A Minibinder for an Archaeal Aspartate Carbamoyltransferase Regulatory Chain

The target is the aspartate carbamoyltransferase regulatory chain of a Candidatus Woesearchaeota archaeon.

Target sequence: MSEIKKEIKIPPIKEGIAIDHIPKNHALKVAQILSLGKEEGMVTVGMNLVSPKMKSKDVLKIEGRDLSDSELNKISIIAPDATVSFIKDYKVEEKIKVQLPKKVENIVKCNNPRCITRHQDVSTRFHVVNKKPLKLRCHYCEKNLLGDEIELI

Starting binder: DDKVYIFIFSKYINKDGEERVRAVVEVYGPKPLRVILSGILPERVVNVLIKAWKLARLDLPVKNVQ

The predicted pose of the binder on its target:
């Protein structure tokens, strides 16, 4: 029997954020969105954890970090069902569920070579056609982007 | 795969007073593994995460097999 015999321990943090319900194998992309570097304290990444809700999930816990609205919008593209806990004094002070905005502006590239956004200084804009699976339609050229075609700026 | 991976990145001060990063990688599954990476993972926690993730995708840490 080579199964885990003891409880998996994720160390607590005094203050910062915890991002839960990240799709399996997407925690590192979320970390990239946050440009995690030298200003943070402890960073814990859990991968392939058991989730009753999703079967498996990733988690990210970052000491000494907050989130901007822009960062939350980018996370919602990668992890549309994610929850964020804001921690202070070792306690969850606030918990939110990320929300995919109705209009996705200046966070996704359009891959149509004829799109105006590839030739002029025009910020990209997409409409959310469907959330599950995620489907975006370019405001300008009307091309649809699905799943792995979606590339963040 | 069925393995659970925990990566814990923390800062420490080395003997020369320089800030460094320690990464602890724990793998839970049929062949449990714990690897400690210390030293110059310079200011970019993202780069440390990418390296640790590549190690976790292998059944064995490349050069740090116990």

Every structure and binding outcome described here is a computational prediction rather than a measurement.

The first variant combines F9Y and E43Y. As I read it, the pair is a large predicted loss against the starting design, which remains the running best. The binder's F9, in its first strand, originally makes a backbone hydrogen bond with target V43, while its helical E43 only grazes target G37 and K38. The variant has no reliable bound pose, so the effects of the added hydroxyl at 9 and the new ring at 43 cannot be traced.

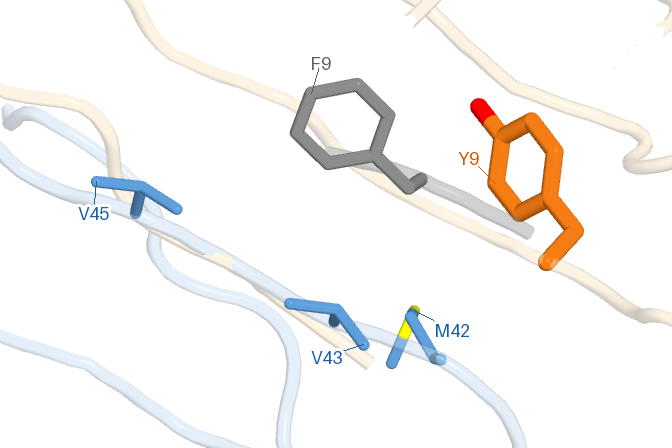
F9Y near target M42, V43 and V45, overlaid on the earlier pose, with the old side chain gray, the new one orange and target residues blue. These views use one predicted model apiece and draw its polar contacts as dashes; a bond that most other predictions lack is treated as absent in the text.

The next variant carries F9W, K11R and L49I. On this prediction, they would make binding much weaker, and they are dropped. The binder's K11 had rested against target K38 and hydrogen-bonded to the backbone of K38 and E40, whereas helical L49 had no lasting contact. Larger side chains at 9 and 11 might crowd the end of the strand, but again no dependable pose is available to show it.

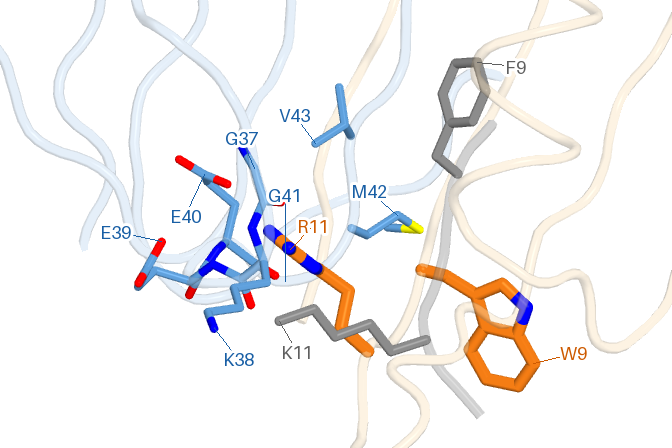
F9W and K11R overlaid on the earlier pose, beside target residues G37 through V43.

With K3Y, F9M and Y28Q, predicted affinity is far lower than that of the running best. Three contact positions change together: the binder's K3 had a backbone hydrogen bond to target N48, F9 paired with target V43, and Y28, in the second strand, lay against target I8. Two aromatic rings give way to flexible chains, which may cost packing, but the pose is too uncertain to say.

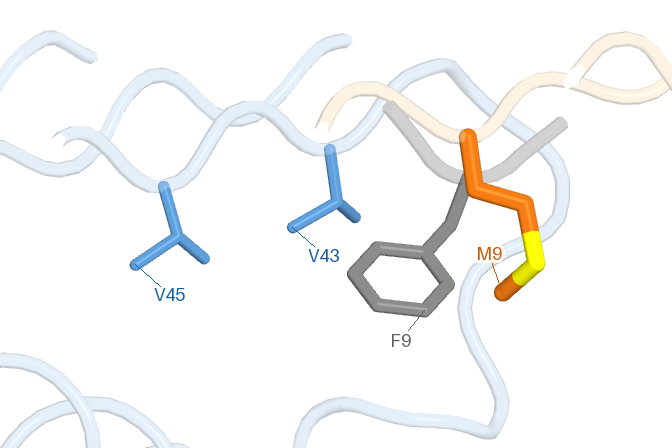
F9M with target V43 and V45.

Introducing V24I, S38E and L58N is expected to raise binding greatly, and this variant becomes the running best. The three positions, in the binder's second strand, a loop and the helix respectively, make no persistent target contact before or after. Elsewhere, binder W53 gains packing against target N25. The edits may act through the binder's own fold, but the contacts do little to explain so large a gain.

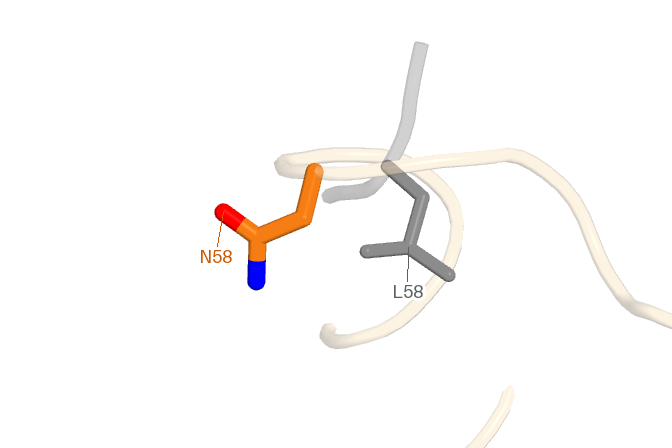
L58N, with no target residue close enough to be drawn.

The next variant adds F7L and L41P. To my eye, the pair is a clear predicted gain, and both edits are carried forward in the new running best. In the binder's first strand, F7 had packed against target V45 and M47. Leucine keeps the backbone hydrogen bond and packing with V45 and exchanges M47 for L28, a nonpolar neighbor suited to its branched chain. Binder F9 also gains target L36, and V4 moves from target L49 to K5, while binder I8 loses target P11 and K11 loses its bond to the E40 backbone. Proline 41 makes no steady contact but could stiffen the loop before the helix. Neither edit can be credited alone.

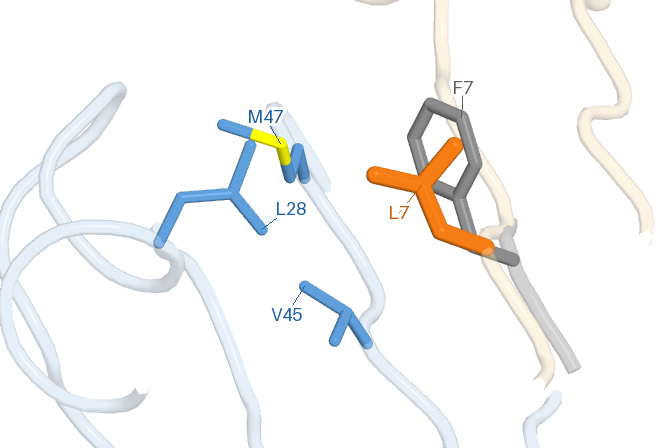
F7L among target L28, V45 and M47.

On this prediction, I24Q with W53Y would make binding no different, so the running best stands. The binder's helical W53 packs against target N25, L28 and M47. Tyrosine retains L28 and M47 and forms a hydrogen bond to N25, suggesting that either aromatic can cover this partly polar patch. Binder position 24 stays out of contact.

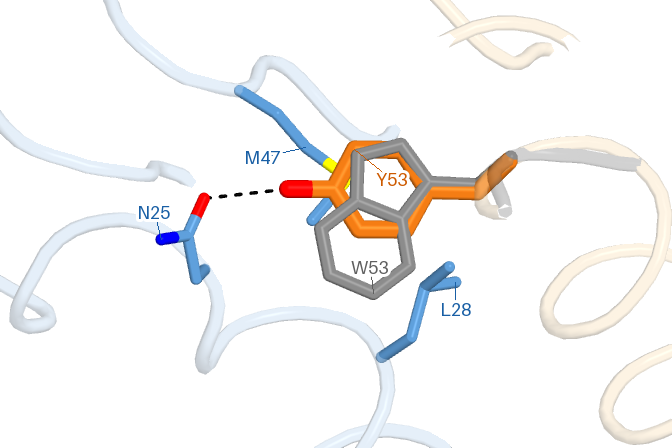
W53Y with target N25, L28 and M47.

For V4A, L7H and F9Y together, modelled affinity falls far below the running best. The binder adopts a different pose. Its positions 4 and 7 lose their steady contacts, and Y9 lies against target I8, away from the L36 and V43 that F9 touched. Shrinking one hydrophobic side chain and making two more polar plausibly undermines the pairing of the strands.

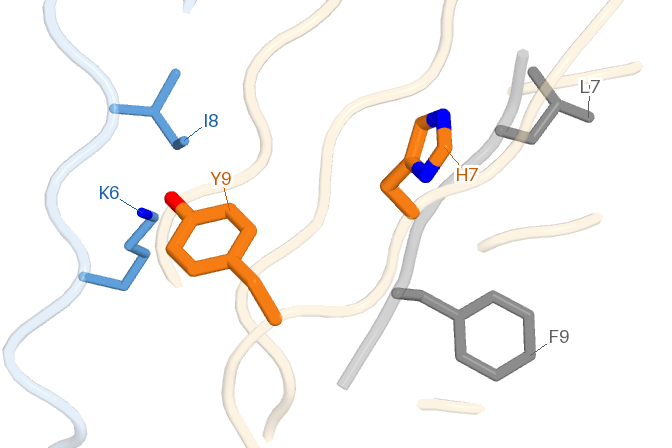
F9Y and L7H near target K6 and I8, with the old binder overlaid on the new pose.

Introducing K11H and V45I is predicted to leave binding about where it is, and neither is kept. The binder's K11 packs on target K38, bonds to its backbone and forms a salt bridge with target E40. Histidine retains only the packing. However, binder E19 also ceases to sit near the like-charged E40, so reduced repulsion may offset the lost attractions. Helical position 45 of the binder merely brushes target L36 and G37 with either side chain.

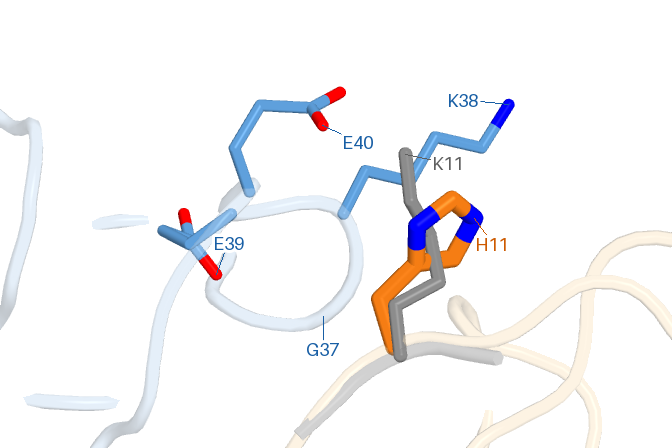
K11H beside target G37, K38, E39 and E40.

Next come D2S, L7N and I8N. I take these to be a large loss in predicted binding, and they are discarded. The pose changes, and none of the three positions holds a steady contact. Binder D2 had only skimmed the target, but L7 had engaged target L28 and V45, and binder I8 had packed on M42. Asparagine is polar and a poor strand former, so two in succession probably suit this hydrophobic stretch badly.

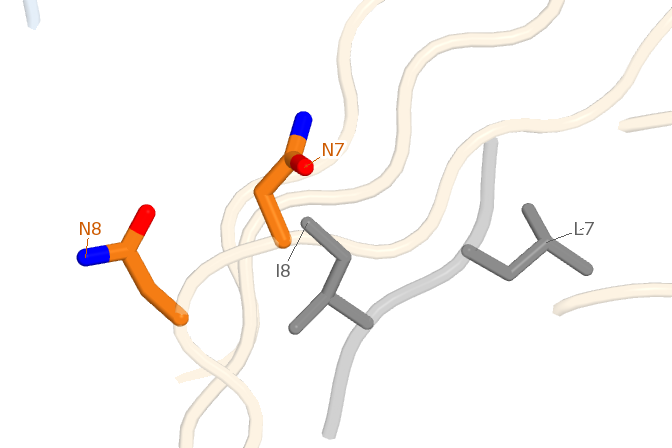
L7N and I8N, with the old binder overlaid on the new pose and no target residue near enough to draw.

On this prediction, V4M, F9M and W53N would weaken binding sharply. The binder's M4 reaches target I8, N48 and L49, giving up K5. Its M9 keeps the backbone bond and packing with target V43 but loses L36, and N53 hardly reaches the L28 and M47 that tryptophan covered. A few hydrogen bonds appear elsewhere, including one from binder D2 to target N25, but they seem not to repay the removal of two aromatic surfaces. The running best is unchanged.

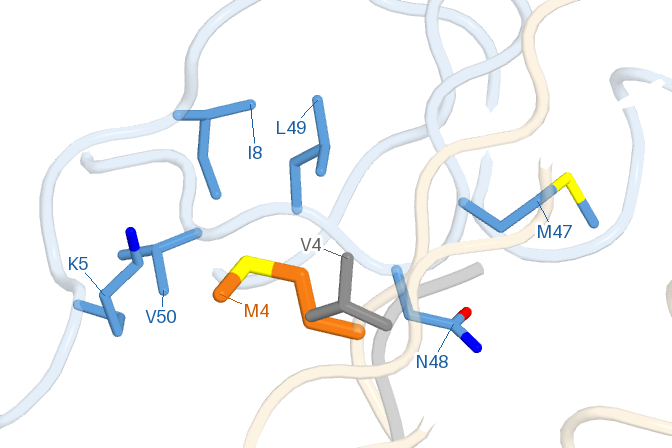
V4M among target K5, I8, M47, N48, L49 and V50.

The variant with N47S and W53D has a lower predicted affinity than the running best and is set aside. Both edits lie in the binder's helix. Serine loses the hydrogen bond that N47 made to target Q32, and aspartate keeps only target L28 of tryptophan's three partners. Binder R57 gains a hydrogen bond to target N25. Still, a small charged group is probably a poor cover for L28 and M47, although the lost Q32 bond may share the blame.

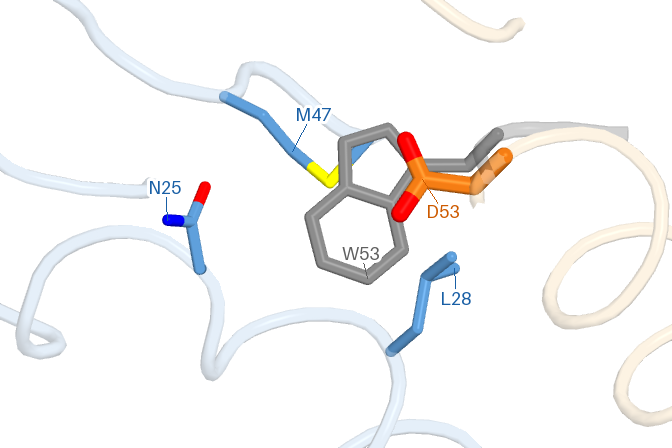
W53D with target N25, L28 and M47.

Introducing L7F, I8T and K54E should, by the model, leave binding essentially intact, and the running best stays. The restored binder F7 keeps its backbone bond to target V45 and packs on L28, V45 and M47. Threonine 8, branched like isoleucine and comfortable in a strand, trades target M42 for T44. Helical position 54 remains out of contact.

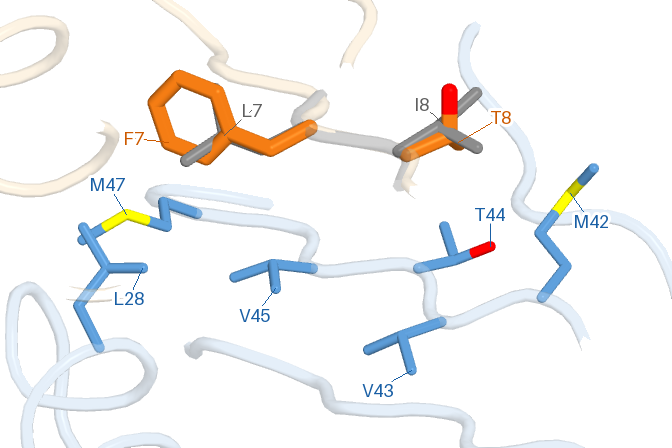
L7F and I8T with target L28 and residues M42 through V45, plus M47.

The next edits are D2H, K11R and R57L. In my reading, they amount to a large predicted loss and are not retained. Binder H2 gains a bond to the target N48 backbone and packing on V50, while neighboring D1 loses its own bond to N48. Binder R11 packs on target K38 and E40 and bonds to the G37 backbone, without the salt bridge. Position 57 only grazes target N25 either way. Since H11 also lacks that bridge with little predicted cost, these mixed changes do not readily explain the drop.

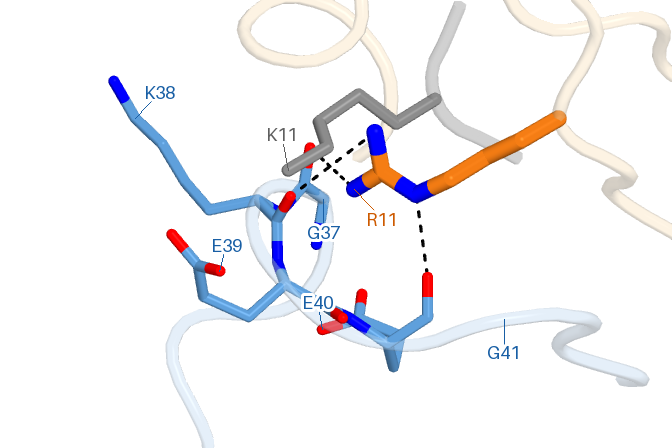
K11R beside target residues G37 through G41.

On this prediction, L7V with I8T would make little difference to binding, leaving the running best in place. Binder V7 keeps the backbone bond to target V45 but loses leucine's packing, while T8 touches both target M42 and T44. Both residues favor strands, which suggests that preserving the backbone pairing matters more here than reaching target L28.

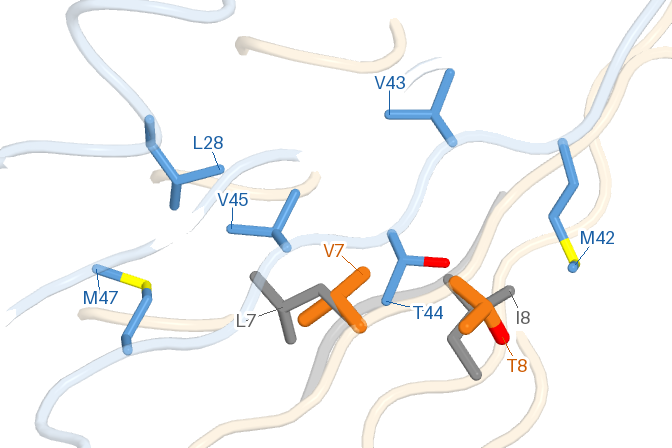
L7V and I8T with target L28, M42, V43, T44, V45 and M47.

With L7F and L60K, computed affinity is similar to the running best, which is again retained. Binder F7 packs on target L28, V45 and M47 and keeps its backbone bond, and loop position 60 has no lasting contact. Phenylalanine and leucine thus look interchangeable at 7, hinting that the earlier gain owed something to L41P.

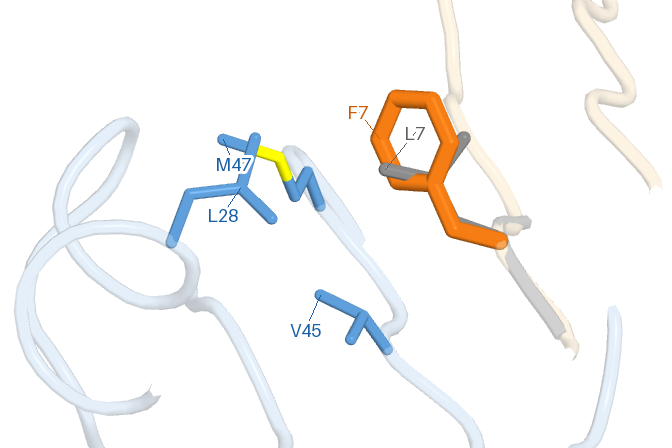
L7F among target L28, V45 and M47.

Introducing D2S, V4G and F9Y is expected to lower binding greatly, and the edits are dropped. Binder position 2 remains marginal. Glycine at 4 gives up valine's packing on target K5 and I8 and probably loosens the strand. Binder Y9 keeps target V43 but loses L36, perhaps because its hydroxyl fits that nonpolar spot poorly. Either change could account for the loss.

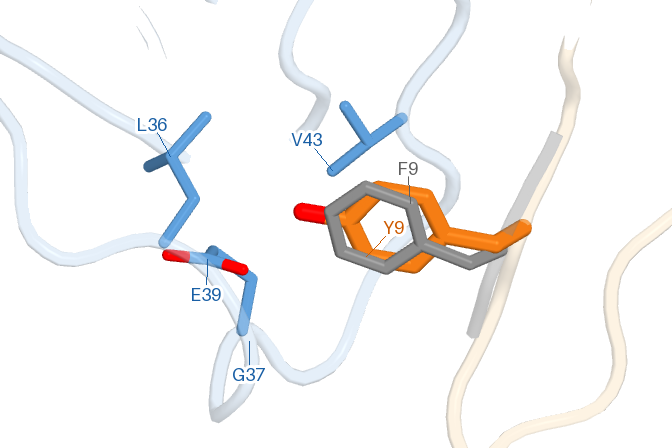
F9Y near target L36, G37, E39 and V43.

The best design overall carries F7L, V24I, S38E, L41P and L58N. It has a confidently modelled interface and is predicted to bind far better than the start.

Final binder: DDKVYILIFSKYINKDGEERVRAIVEVYGPKPLRVILEGIPPERVVNVLIKAWKLARNDLPVKNVQ

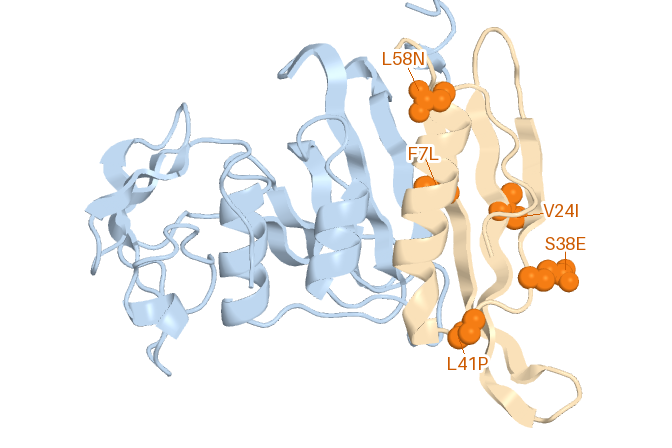
The final complex, with the target pale blue, the binder pale orange and side chains that differ from the start shown as orange spheres.

The predictions favor a binder whose first strand pairs with the target's, joining binder positions 5, 7 and 9 to target M47, V45 and V43 through backbone hydrogen bonds. Position 7 accepts leucine, phenylalanine or valine, and position 8 isoleucine or threonine. Phenylalanine at 9 and valine at 4 are the safest choices, since every variant replacing either fares far worse, although always alongside other edits. Position 11, against target K38, accepts lysine or histidine, whereas both arginine variants do poorly.

On the binder's helix, the predictions favor tryptophan or tyrosine at 53 over target L28 and M47, supported by nonpolar V46 and I50 and by N47 bonding to target Q32. They disfavor histidine or asparagine at 7, very small residues at 4, and small polar or charged residues at 53. Positions away from the interface also deserve attention, since the largest predicted gain comes from edits that make no steady contact with the target.